# Reading a nanobody interface, one mutation at a time

The target is the protein annotated as "universal stress protein in QAH/OAS sulfhydrylase 3'region-like", from Neoheterodontei.

Target sequence: MATPEEKRIVVIATDGSDHSDYAFDYYLQHVRKENDSVCLVNVPESYDLTLASPATVDSIVKDLKKKLKIIEDKSAKKIQENKLHGKFRTGQGKPGEVICQLAKEEKADLIVIGTRGLGKIRRTFLGSVSDFVVHHADMPVLVCRQETKGKHDDKEKQQKEKQQKKA

Starting nanobody, numbered sequentially like the target: QVQLVESGGGVVQPGRSLRLSCAASGFYLVMYNVGWYRQAPGKQRELVASIEFLDDKLNYADSVKGRFTISRDNSKNTMYLQMNSLKPEDTAVYYCAKLLNDGRSGEGNYWGQGTQVTVSS

All structures and effects on binding described here come from computed models of the complex, not from measurements.

## CDR3 against the target helix

The first candidate carries L100S in CDR3. The original leucine rests against target E97, V98 and Q101, and its backbone hydrogen-bonds to that of target Q92. The mutation is expected to enhance affinity, so this design becomes the parent, on which the next candidate is built. Serine only grazes target E105, and the nanobody shifts, bringing its L54 against target E72. The local contacts don't explain the gain, which may come from the new pose.

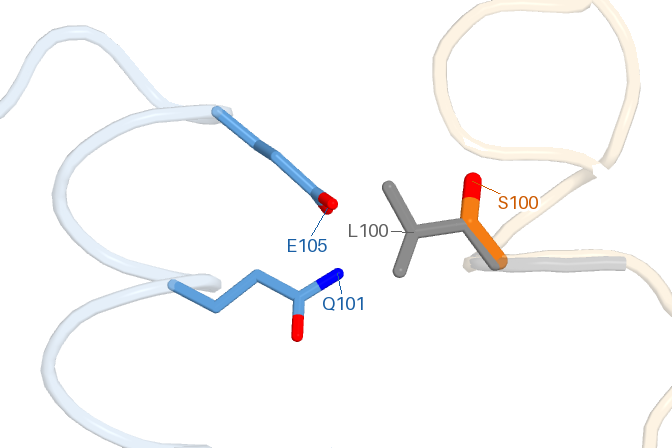
L100S near target Q101 and E105, with the old binder laid onto the new pose, the old side chain gray, the new one orange and target residues blue. These views use one predicted model apiece and draw its polar contacts as dashes; the discussion ignores those that don't recur across predictions.

Next door, N101T replaces an asparagine that now only brushes target R89, L102 and E105. Predicted affinity rises, and the mutation is kept. Threonine fits against target Q101, L102 and E105 and hydrogen-bonds to E105. The backbone bond to target Q92 and a salt bridge from binder D102 to target R89, both lost with L100S, return. Threonine's compact, branched shape may help seat the loop.

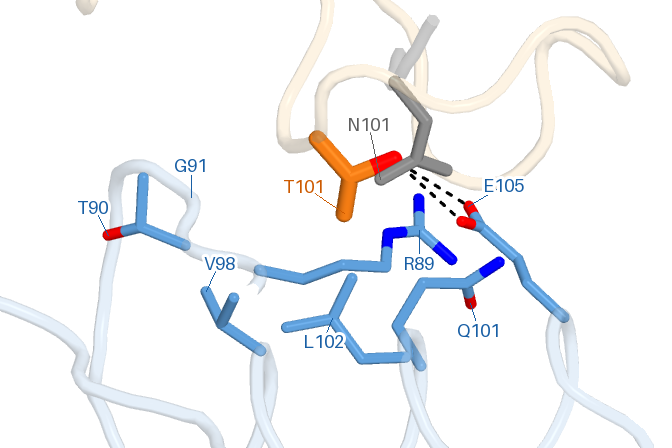
N101T among target R89, Q101, L102 and E105.

S100L restores the leucine, replacing a serine whose only contact is the backbone bond to target Q92. This is also expected to enhance affinity, giving a new parent. Leucine keeps the bond and adds packing against target V98 and Q101. Since the opposite swap was favored earlier, the value of leucine seems to depend on its neighbor at binder position 101.

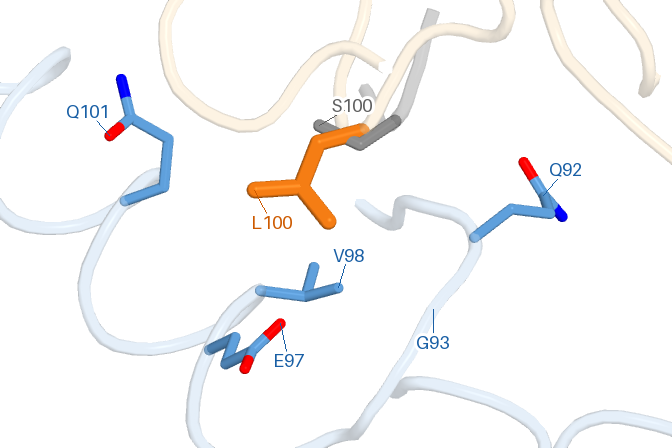
S100L beside target Q92, V98 and Q101.

## CDR1 and the length of CDR3

In CDR1, Y28H changes a tyrosine that lies against target L49 and V57 and hydrogen-bonds to the backbone of target A52. Expected affinity is about the same, and the parent stays. Histidine covers the same hydrophobic residues and bonds to the backbone of target L49 instead, so either polar ring appears to serve.

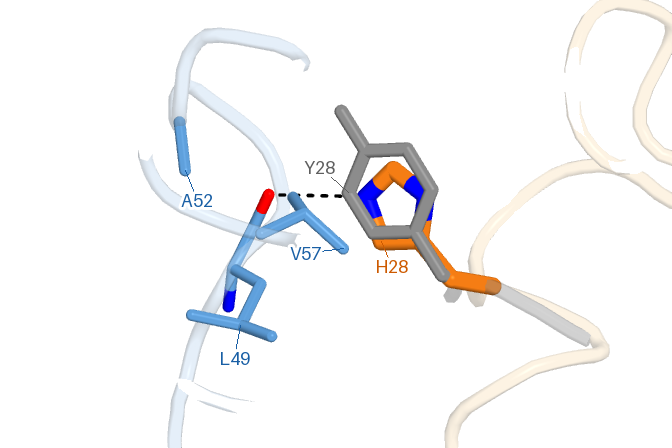
Y28H with target L49, A52 and V57.

T101I alters the threonine that touches target Q101 and L102 and hydrogen-bonds to target E105. The candidate is expected to reduce affinity and is set aside. Isoleucine still meets Q101 and L102 but loses E105. The missing hydroxyl probably matters more than the hydrogen bonds that binder N33 gains to target Q92.

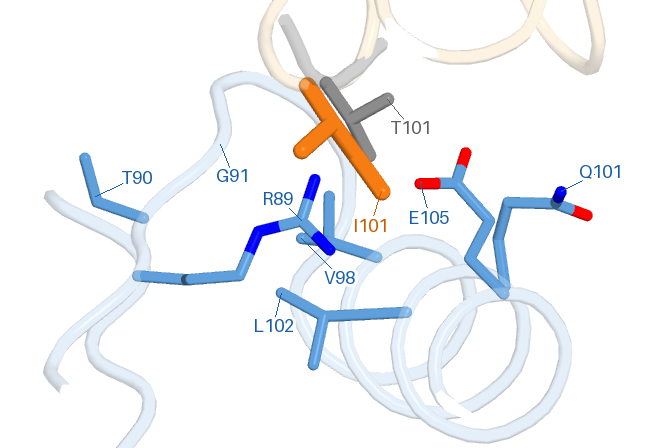
T101I facing target Q101, L102 and E105.

R104P removes a binder arginine that forms a salt bridge with target E106 but also sits near the positive target residues K87 and R89. The models predict enhanced affinity, and this becomes the parent. Proline makes no lasting target contact, while binder D102 settles against target R89 and the backbones of binder M31 and N33 bond to target Q92. Relief of charge repulsion, a stiffer loop, or both could be responsible.

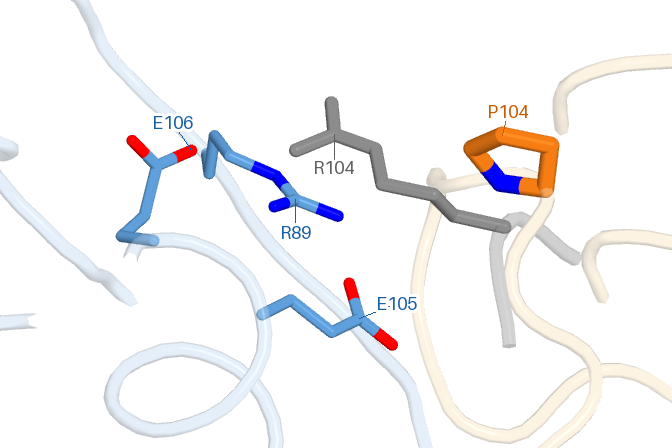
R104P near target R89, E105 and E106.

Back in CDR1, V30S swaps out a valine that leans on target V61. Predicted affinity hardly moves, so the valine stays. Serine just skims target V57 and V61, which suggests that this small hydrophobic contact contributes little.

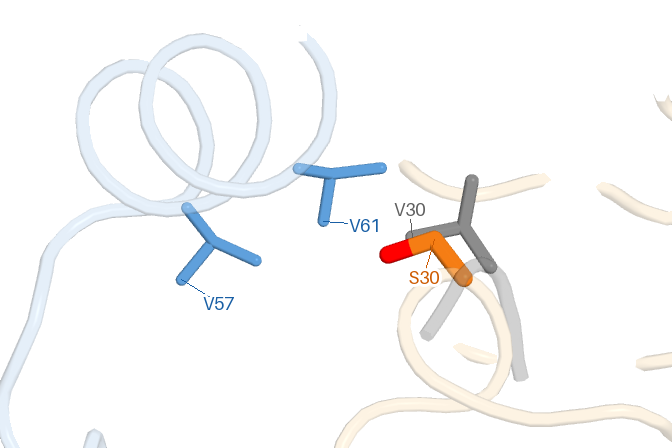
V30S beside target V57 and V61.

G106P changes a CDR3 glycine that has no consistent contact with the target. It is expected to enhance affinity and is carried forward. Proline makes no such contact either, so the contacts offer no explanation. Because glycine is flexible and proline restricts the backbone, the mutation may favor the loop's bound shape.

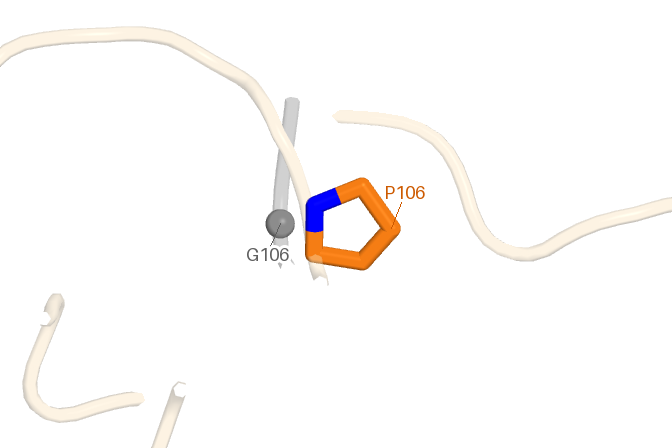
G106P, with no target residue close enough to draw.

## CDR2 and the CDR3 contact patch

L54W enlarges a CDR2 leucine that sits against L68 and K69 on a target helix. Affinity is expected to fall, and the parent is retained. Tryptophan keeps those partners and reaches target E72, but neighboring binder F53 loses contact with target L68. The large ring may disturb the packing next to it.

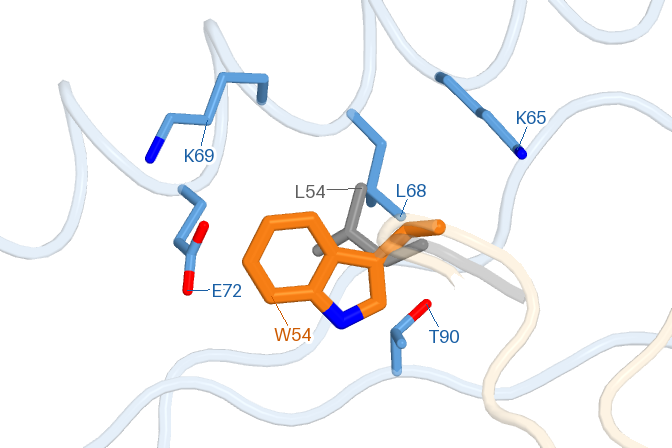
L54W along target K65, L68, K69 and E72.

L54R puts a positive charge in place of the same leucine, over target L68 and K69. This leaves predicted affinity essentially unchanged and is not adopted. Arginine still touches L68 and forms a salt bridge with target E72, but gives up K69, while binder S105 loses its hydrogen bond to target Q101. The gains and losses plausibly cancel.

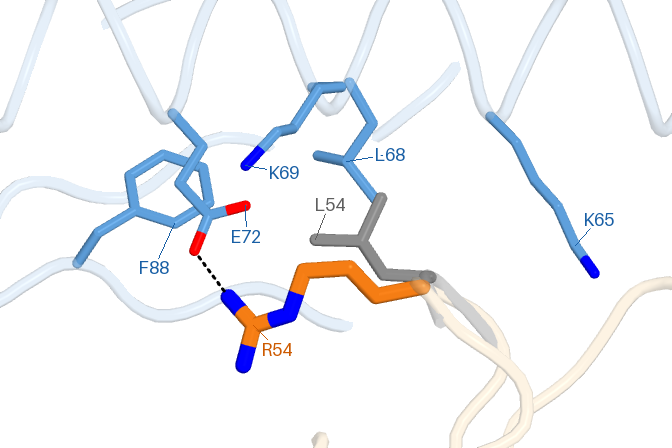
L54R with target L68, K69 and E72.

In CDR3, T101W replaces the threonine nestled among target Q101, L102 and E105. A large reduction in affinity is predicted, so threonine remains. Tryptophan keeps those contacts, even a hydrogen bond to E105, and adds target V98. However, binder S105 loses its bond to target Q101, and binder E107 its salt bridge to target K104. Making room for the ring probably displaces the rest of the loop.

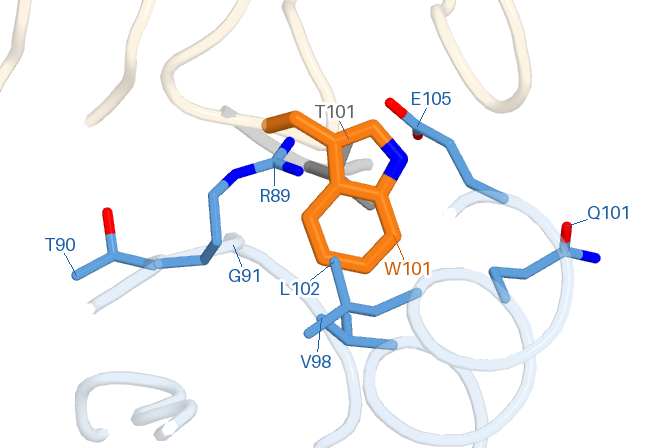
T101W among target V98, Q101, L102 and E105.

F53W changes the CDR2 phenylalanine lodged against target L64, K65, L68 and Q92. The mutation is expected to reduce affinity and is dropped. Tryptophan retains these partners, reaches target P44 and bonds through its backbone to K65, but binder M31 loses touch with target L64. Crowding is a possible cause, though the contacts don't settle it.

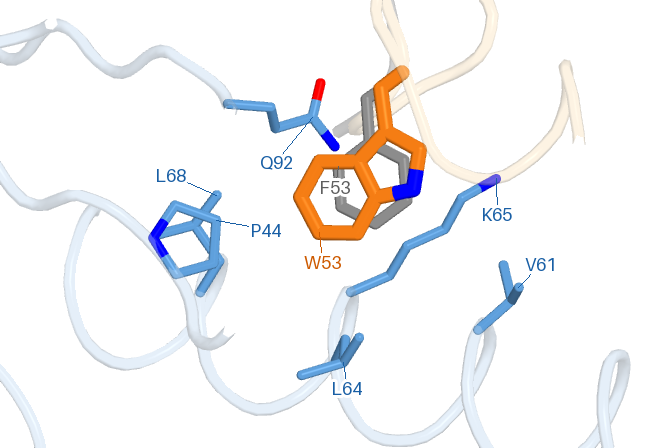
F53W surrounded by target P44, L64, K65, L68 and Q92.

T101V exchanges the hydroxyl of the binder threonine, which hydrogen-bonds to target E105, for a methyl group. Modelled affinity drops, and the parent stands. Valine touches target Q101 and L102 but, like isoleucine, loses E105. With the shape nearly unchanged, this is the clearest sign that the polar contact matters.

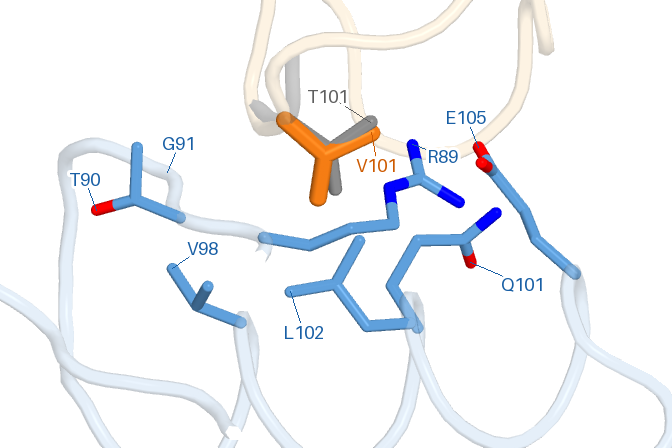
T101V next to target Q101, L102 and E105.

T101G removes the side chain that meets target Q101, L102 and E105 altogether. It too is expected to reduce affinity and is not kept. Glycine has only glancing contact with target T90, G91 and L102. Binder S105 trades its hydrogen bond to target Q101 for one to E105, and the salt bridge to target K104 disappears. Some bulk here seems necessary to position the loop.

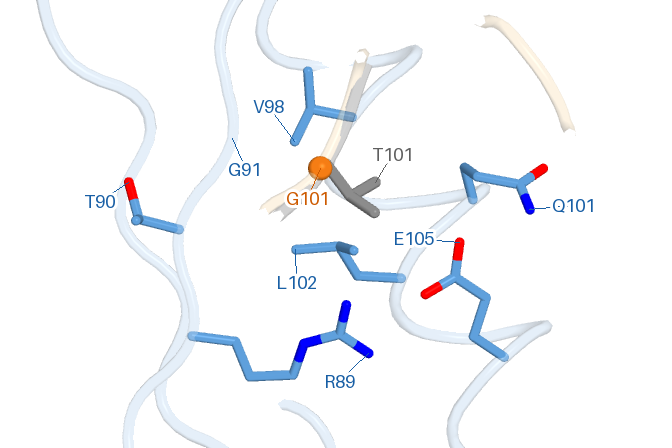
T101G near target T90, G91, L102 and E105.

G108Y adds an aromatic ring at a CDR3 glycine with no stable target contact. Predicted affinity falls sharply, and glycine is retained. Tyrosine reaches target E97 and Q101, but in CDR1, M31 loses target L64 and N33 loses its backbone bond to target Q92. The loop may need glycine's small size or backbone freedom here.

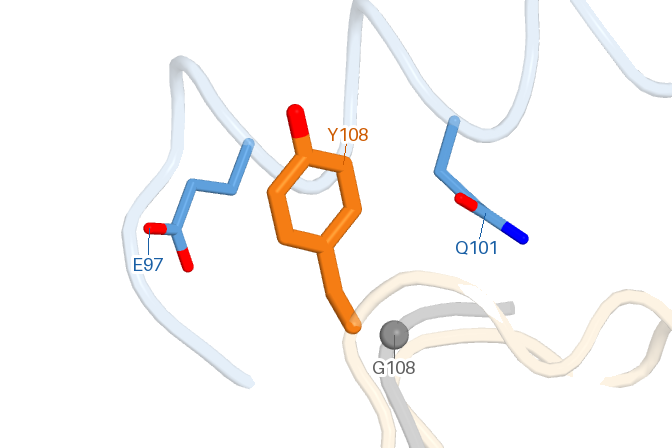
G108Y beside target E97 and Q101.

## The whole interface

The best design in the series carries N101T/R104P/G106P, a combination expected to greatly enhance affinity over the starting nanobody. Its interface is modelled with confidence.

Final sequence: QVQLVESGGGVVQPGRSLRLSCAASGFYLVMYNVGWYRQAPGKQRELVASIEFLDDKLNYADSVKGRFTISRDNSKNTMYLQMNSLKPEDTAVYYCAKLLTDGPSPEGNYWGQGTQVTVSS

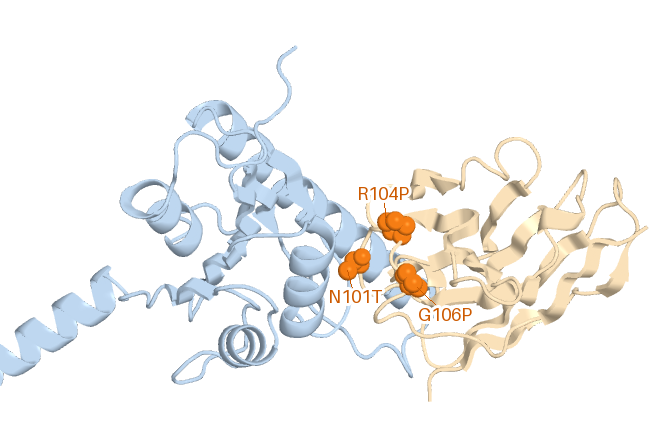
The final complex, with the target pale blue, the binder pale orange and the side chains that differ from the start as orange spheres.

In CDR3, the predictions favor a compact, hydrogen-bonding threonine at position 101, facing target Q101, L102 and E105, with leucine beside it at 100. Binder D102 and E107 supply negative charges opposite target R89 and K104, although neither was varied. Prolines are favored at binder positions 104 and 106, and glycine over tyrosine at 108.

In CDR1, a polar ring at 28 suits target L49 and V57, position 30 tolerates serine, and M31 and N33 hydrogen-bond to target Q92. In CDR2, the models favor phenylalanine at 53 against target L64, K65 and L68, and accept leucine or arginine at 54.

The predictions argue against glycine or a purely hydrophobic side chain at binder position 101, and possibly against positive charge near target K87 and R89. They also disfavor tryptophan at binder positions 53, 54 and 101 and tyrosine at 108: each of these large rings reaches more of the target, yet costs contacts elsewhere and lowers expected affinity.